# Substitutions in an antibody Fv against a DUF2922 protein

The starting design is an antibody Fv modelled against a helix and adjoining loop of a DUF2922 domain-containing protein from Thermoanaerobacteraceae.

Target: MAVQLQMNFKNKLGSNFRINVDNALETLTDDQVKTAMETIISKNIFDTSGGELVEAVSASLVSTTEKEFAVK

Starting design: VH: EVQLLESGGGLVQPGGSLRLSCAASGFTFDNFEMNWVRQAPGKGLEWVSSINELNGKTYYADSVKGRFTISRDNSKNTLYLQMNSLRAEDTAVYYCAGEHLFDQPPVWGQGTTVTVSS VL: DIQMTQSPSSLSASVGDRVTITCRSSQRISKFLNWYQQKPGKAPKLLIFVSSKLASGVPSRFRGSGSETDFTLTISGLQPEDSATYYCQQNYRVAWTFGGGTKVEIK

Backbone model:
Amino acid sequence: MAVQLQMNFKNKLGSNFRINVDNALETLTDDQVKTAMETIISKNIFDTSGGELVEAVSASLVSTTEKEFAVK
Amino acid sequence: EVQLLESGGGLVQPGGSLRLSCAASGFTFDNFEMNWVRQAPGKGLEWVSSINELNGKTYYADSVKGRFTISRDNSKNTLYLQMNSLRAEDTAVYYCAGEHLFDQPPVWGQGTTVTVSS
Amino acid sequence: DIQMTQSPSSLSASVGDRVTITCRSSQRISKFLNWYQQKPGKAPKLLIFVSSKLASGVPSRFRGSGSETDFTLTISGLQPEDSATYYCQQNYRVAWTFGGGTKVEIK
Repeated sequence: MAVQLQMNFKNKLGSNFRINVDNALETLTDDQVKTAMETIISKNIFDTSGGELVEAVSASLVSTTEKEFAVK
Repeated sequence: EVQLLESGGGLVQPGGSLRLSCAASGFTFDNFEMNWVRQAPGKGLEWVSSINELNGKTYYADSVKGRFTISRDNSKNTLYLQMNSLRAEDTAVYYCAGEHLFDQPPVWGQGTTVTVSS
Repeated sequence: DIQMTQSPSSLSASVGDRVTITCRSSQRISKFLNWYQQKPGKAPKLLIFVSSKLASGVPSRFRGSGSETDFTLTISGLQPEDSATYYCQQNYRVAWTFGGGTKVEIK
């Protein structure tokens, strides 16, 4: 099962910016995610059209399941 | 077991070129920001270059910018450092080091020696 | 440029002693500071990460503390194998910087 971490930030102009991490561990804790988001901000890794990332807004783990139907 | 193994060091004349490799095993290489750090004989540790795992952006110390190129091949679990226009002051042990985004300890290799001398 | 000022540059102590090494950054770096031990001819070995978290396999006599600009590595009950050079390192910014090192010698 593929699990994706979706991290939402606010940039300098106030627009939302999302960063996704594929194959995230389902065992991530709040502290690990918070620290990671702080690291992304502090390292200033992303240049967005609205400037640098300045605020961590929210994060979620998202999993997708498929049910295959027999249509033949 | 998590391992990083550098190779490609050697003796080279000033103005020459070398390509360092760092082979990773025992972890998901794609999820690590990779770094090169060097240590000149009898000196401290100096960061050289980084490549970010999220967006592939590269960064260089001023002392090497324009001469060194960091790259990675995730399909081969390998980090590279192309070193051109080498100078005597580039003589050092070169380490690769990896950082995971989610509060995990960094991983270090054992180093490969580069000597730039006439 | 984040400068890391480490002190003392060297110290000599006896087995069983408590030693303290300090590291000061030129700007606030939250808790994004690591401590390394390096023995001659060997790669650096991680001791402490995120200011105070002990790396796997590191003896509990090693303790890190501090935040923002002032950080401390403490070795309680110094052992002969602790003879090494110790470095602090910030990873708050992409461009890592290291302290100048502290050489610890056993009397």

Numbering is sequential along each chain. Heavy-chain Leu54, Leu101 and Phe102 cover a hydrophobic target surface, while heavy-chain Glu33 and Glu99 pair with target Lys43. The light chain lies along the target helix, from Asp31 to Lys43.

All structures and binding changes here are computed, not measured. Each mutant is compared with the template, the best design so far.

## Heavy-chain leucine 54 to phenylalanine and leucine 101 to aspartate

Checked in silico, this pair looks like a large downgrade. No reliable pose emerges. Both leucines touch target Ile40 in the template, so added bulk or a buried charge could be responsible.

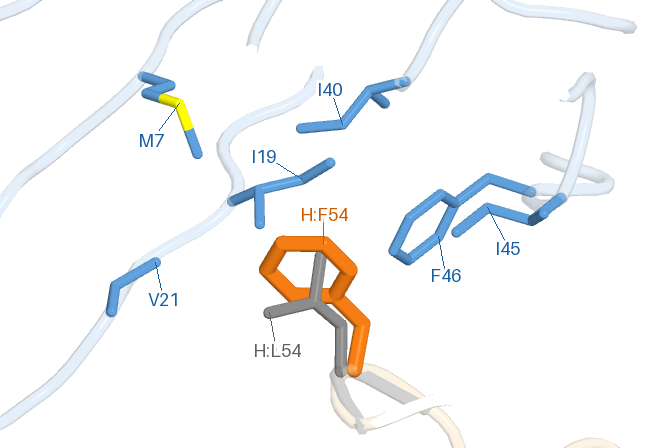
Heavy-chain Phe54 near target Ile40 and Phe46, with the old side chain gray, the new orange and the target blue. Here and below, any dashes link polar atoms that lie close in one sampled model; the text goes by what most predictions agree on, which may be fewer bonds.

## Heavy-chain phenylalanine 29 to leucine and light-chain lysine 31 to arginine

These substitutions appear to improve predicted binding, and both enter the template. Light-chain Arg31 forms a salt bridge with target Glu38, where lysine had no stable contact. That plausibly helps, though heavy-chain Leu29, away from the target, could also contribute.

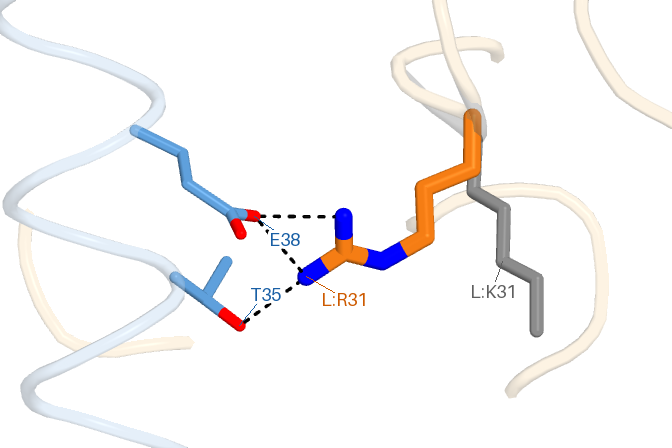
Light-chain lysine 31 to arginine, beside target Thr35 and Glu38.

## Heavy-chain glutamate 53 to proline, glutamate 99 to alanine and glutamine 104 to glycine

Introducing these three sharply decreases predicted affinity. Of the replaced residues, only Glu99 holds a steady contact, a salt bridge to target Lys43. Its loss is the likeliest cause.

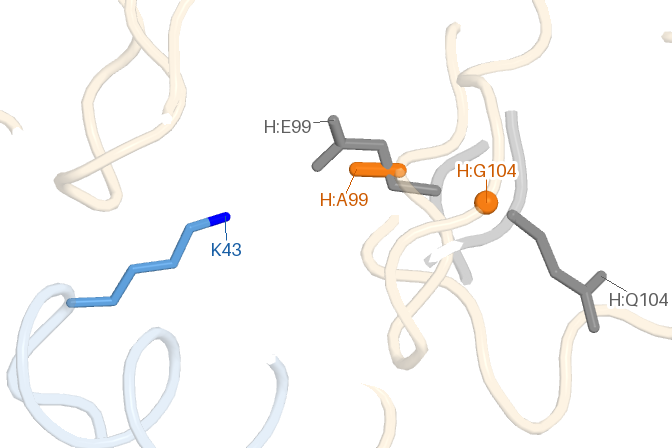
Heavy-chain glutamate 99 to alanine and glutamine 104 to glycine, with target Lys43.

## Heavy-chain phenylalanine 102 to glycine, light-chain arginine 31 to leucine and tyrosine 92 to asparagine

In the model, this trio seems highly unfavorable to binding. The pose becomes uncertain. The substitutions remove a ring nestled among target Leu5, Val21, Leu28 and Ala36, the bridge to target Glu38, and a ring against target Ser42. Any of these may matter.

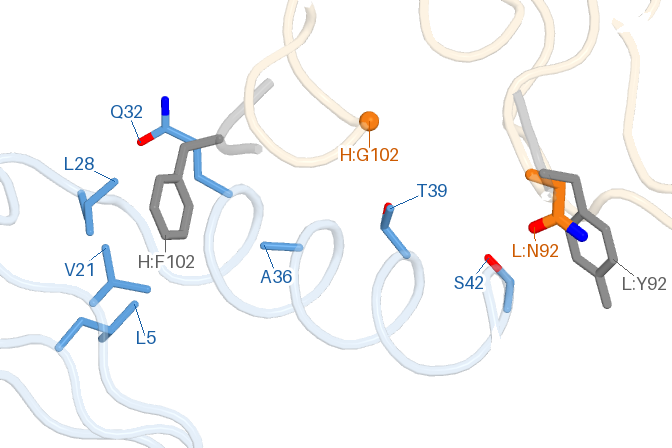
Heavy-chain Gly102 and light-chain Asn92, overlaid on the earlier pose with target Leu5, Leu28 and Ser42.

## Heavy-chain aspartate 103 to threonine and light-chain tyrosine 92 to serine

The short version: better predicted binding, and both carry forward. Heavy-chain Thr103 only grazes target Gln32, but removes a charge that starts out near target Asp31, perhaps easing repulsion. Light-chain Ser92 keeps the backbone hydrogen bond to target Ser42 and adds one to Lys43.

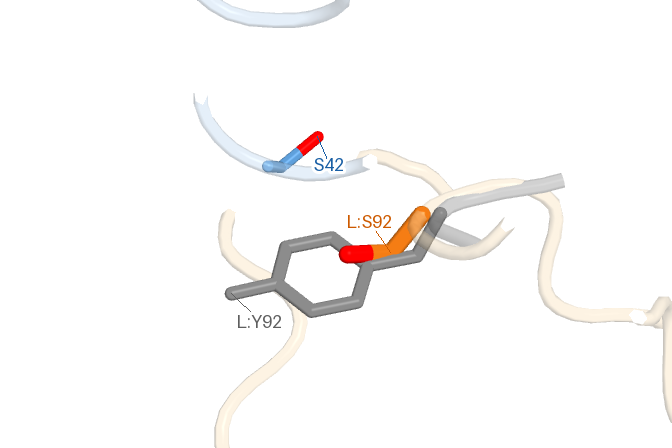
Light-chain tyrosine 92 to serine, beside target Ser42.

## Heavy-chain tyrosine 59 to aspartate and light-chain serine 92 to aspartate

Computationally, this mutant looks like a major downgrade. Light-chain Asp92 loses the backbone hydrogen bonds to target Ser42 and Lys43, and heavy-chain position 59 loses its faint touch on target Ile45. The new carboxylates may shed water without finding partners.

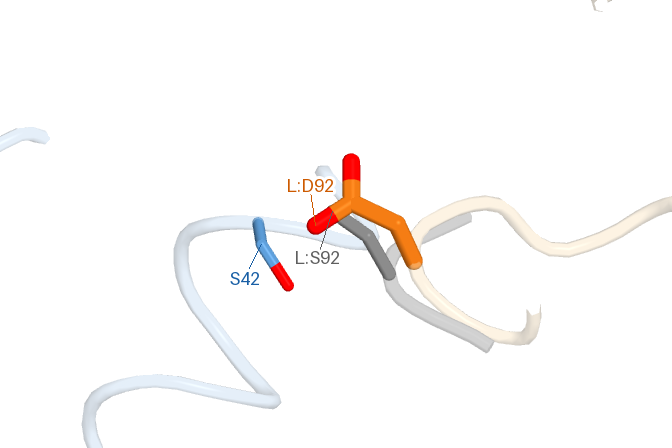
Light-chain serine 92 to aspartate, beside target Ser42.

## Heavy-chain asparagine 52 to alanine, proline 105 to glutamate and light-chain serine 92 to tyrosine

This combination appears to improve modelled binding and becomes the template. Heavy-chain Ala52 sits more snugly on hydrophobic target Ile45, the restored light-chain Tyr92 rests on target Ser42, and heavy-chain Glu105 makes no stable contact. Their shares cannot be separated.

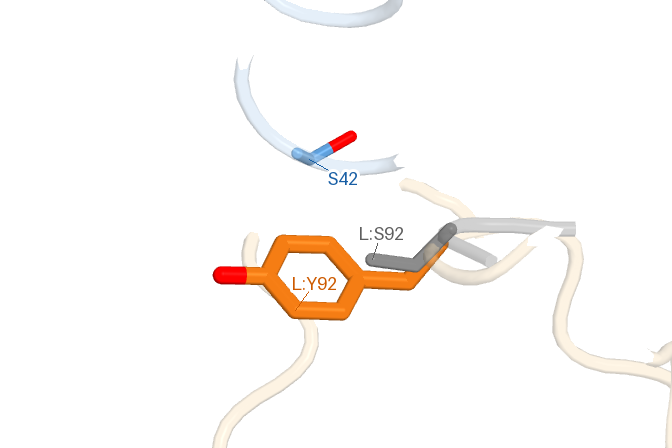
Light-chain serine 92 to tyrosine, beside target Ser42.

## Heavy-chain aspartate 30 to glutamate and glutamine 104 to glycine

Introducing this pair lowers predicted affinity. In this template, Gln104 lies against target Thr35 and hydrogen-bonds to Thr39, and glycine does neither. That probably explains the drop, since position 30 stays off the target.

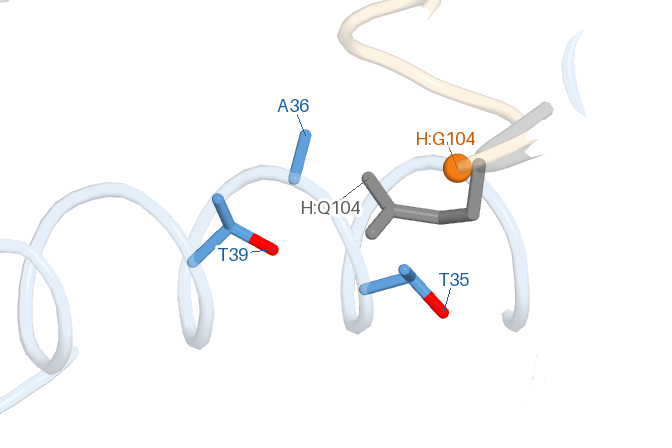
Heavy-chain glutamine 104 to glycine, with target Thr35 and Thr39.

## Heavy-chain leucine 101 to alanine and light-chain tyrosine 92 to valine

These substitutions seem unfavorable to computed binding. Heavy-chain Ala101 only brushes target Ala36 and misses Ile40. Light-chain Val92 keeps the backbone bond to target Ser42 but not the packing. The heavy-chain Glu99 salt bridge also disappears, suggesting wider loosening.

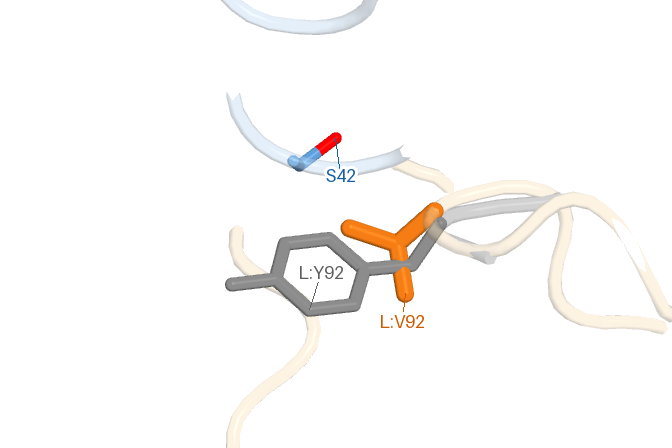
Light-chain tyrosine 92 to valine, beside target Ser42.

## Heavy-chain asparagine 31 to valine and phenylalanine 102 to leucine

In brief, binding is predicted to worsen. Leu102 retains target Leu5 and Leu28 but loses Val21, Gln32 and Ala36, apparently underfilling the site. Heavy-chain position 31 skims target Val21 either way.

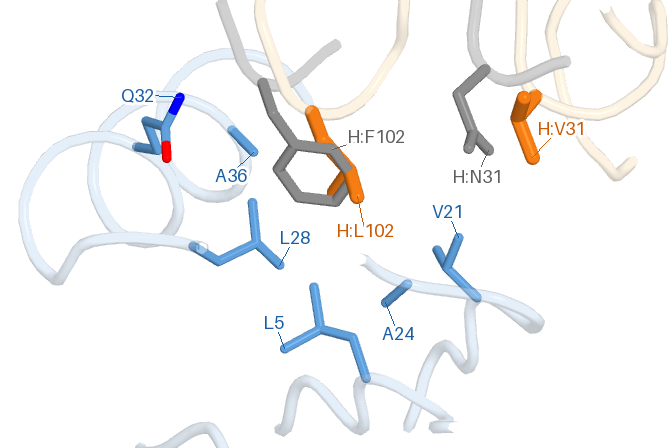
Heavy-chain phenylalanine 102 to leucine and asparagine 31 to valine, with target Leu5, Val21 and Leu28.

## Heavy-chain phenylalanine 102 to leucine and light-chain valine 94 to alanine

Checked in silico, this pair looks like a downgrade. Heavy-chain Leu102 sheds the same contacts, light-chain Ala94 hardly reaches target Lys43, and heavy-chain Lys57 and Glu99 lose their salt bridges. The repeat points toward Leu102 without isolating it.

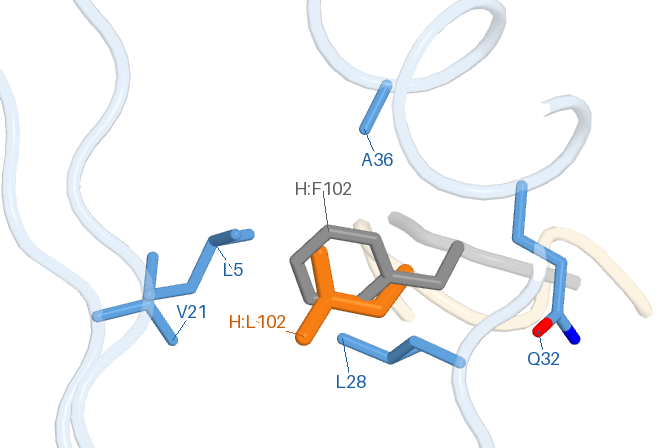
Heavy-chain phenylalanine 102 to leucine, among target Leu5, Val21, Leu28 and Ala36.

## Heavy-chain glutamate 53 to proline and proline 106 to isoleucine

These substitutions appear to strengthen predicted binding, and both join the template. Pro53 presses a nonpolar ring against target Ile45, which glutamate only grazed, and heavy-chain Leu54 shifts from target Ile40 to Val21. Any effect of Ile106 is presumably indirect. Pro53's earlier setback may therefore reflect its companion substitutions.

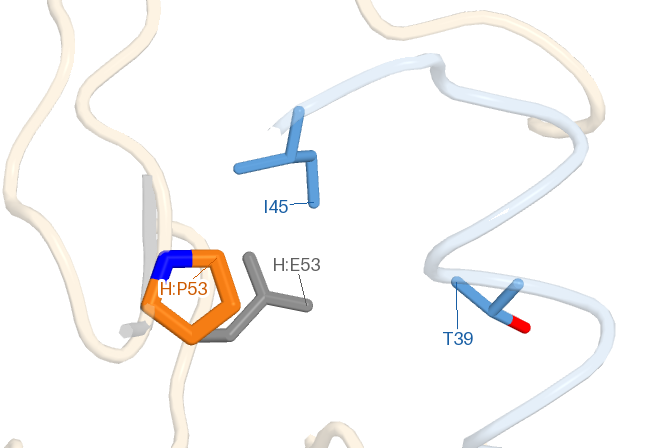
Heavy-chain glutamate 53 to proline, with target Thr39 and Ile45.

## Heavy-chain alanine 52 to asparagine, glutamine 104 to glycine and light-chain arginine 31 to lysine

Introducing these three reduces expected affinity. Heavy-chain Asn52 gains packing on target Ile45, and light-chain Lys31 keeps the bridge to target Glu38. However, target Thr35 loses the arginine's hydrogen bond and packing from heavy-chain Gln104 and light-chain Phe32, a plausible cause.

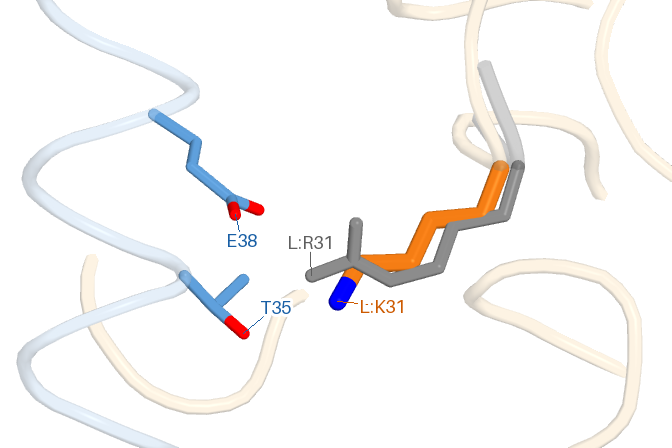
Light-chain arginine 31 to lysine, beside target Thr35 and Glu38.

## Heavy-chain proline 53 to leucine and light-chain valine 94 to isoleucine

This pair seems inconsequential for predicted binding, so the template stays. Heavy-chain Leu53 leaves target Ile45, and light-chain Ile94 only skims target Lys43 and Ile45. Heavy-chain Leu54 trades target Val21 for Ile19 and Ile40, perhaps compensating.

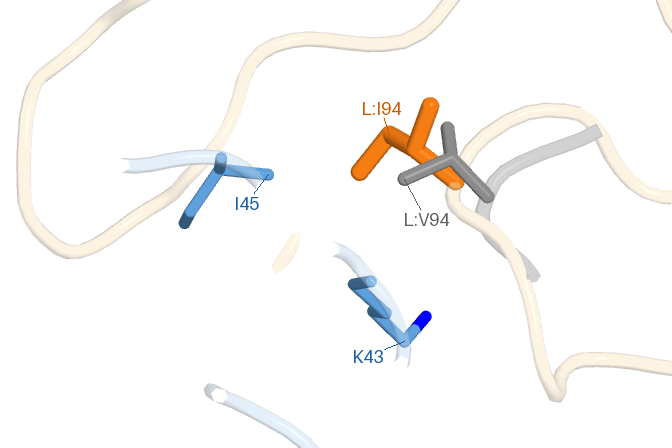
Light-chain valine 94 to isoleucine, with target Lys43 and Ile45.

## Heavy-chain leucine 54 to alanine and light-chain phenylalanine 32 to asparagine

The short version: much worse predicted binding. Heavy-chain Ala54 keeps target Phe46 but loses Val21. Light-chain Asn32 leaves target Thr35, and neighboring Arg31 loses both polar contacts, so the ring may help position the arginine.

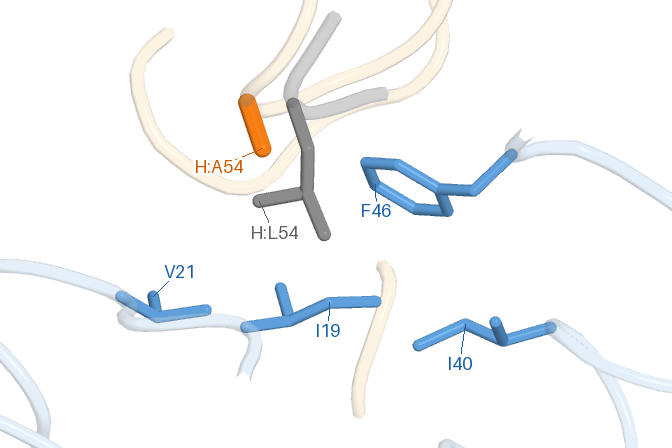
Heavy-chain leucine 54 to alanine, with target Val21 and Phe46.

## Heavy-chain leucine 101 to lysine and light-chain tyrosine 92 to arginine

In the model, this mutant looks like a steep downgrade. Heavy-chain Lys101 abandons target Ala36 and Ile40 for Val21, bringing charge to a hydrophobic surface. Light-chain Arg92 preserves the contacts with target Ser42, making the lysine the stronger suspect.

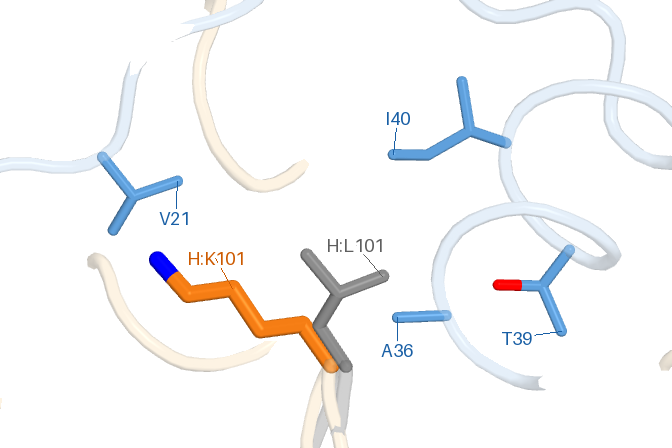
Heavy-chain leucine 101 to lysine, with target Val21, Ala36 and Ile40.

## The best design

The best design carries heavy-chain Leu29, Ala52, Pro53, Thr103, Glu105 and Ile106, plus light-chain Arg31. It has a confidently modelled interface and is predicted to bind far better than the start.

Final design: VH: EVQLLESGGGLVQPGGSLRLSCAASGFTLDNFEMNWVRQAPGKGLEWVSSIAPLNGKTYYADSVKGRFTISRDNSKNTLYLQMNSLRAEDTAVYYCAGEHLFTQEIVWGQGTTVTVSS VL: DIQMTQSPSSLSASVGDRVTITCRSSQRISRFLNWYQQKPGKAPKLLIFVSSKLASGVPSRFRGSGSETDFTLTISGLQPEDSATYYCQQNYRVAWTFGGGTKVEIK

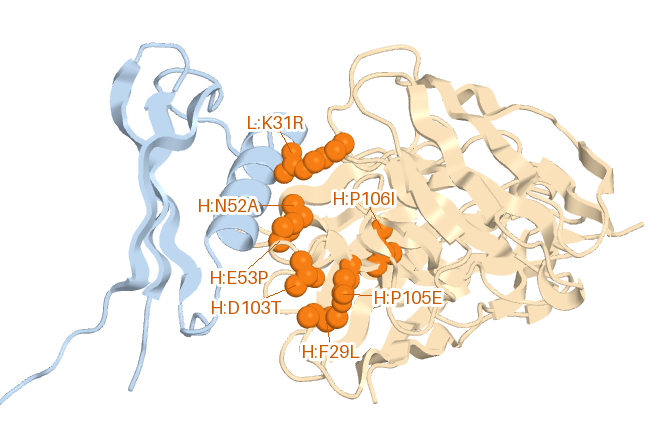
The final complex, with the target pale blue, the binder pale orange and changed side chains as orange spheres.

## What this target wants

No substitution is tested alone, so these preferences are inferences. The predictions favor a hydrophobic heavy-chain core: Phe102 among target Leu5, Val21 and Leu28, Leu101 on target Ala36 and Ile40, and Leu54 on target Phe46.

Around it, they favor complementary charges: heavy-chain Glu33 and Glu99 at target Lys43, heavy-chain Lys57 at target Asp47, and light-chain Arg31 and Lys53 at target Glu38 and Asp31. Target Thr35 suits packing from heavy-chain Gln104 and light-chain Phe32. Light-chain position 92 accepts tyrosine or serine, both bonding to target Ser42 through the backbone, and heavy-chain position 103 may be better uncharged.

The predictions argue against shrinking the core side chains, charge at heavy-chain 101, glycine at heavy-chain 104, aspartate at light-chain 92, and giving up salt bridges to target Lys43.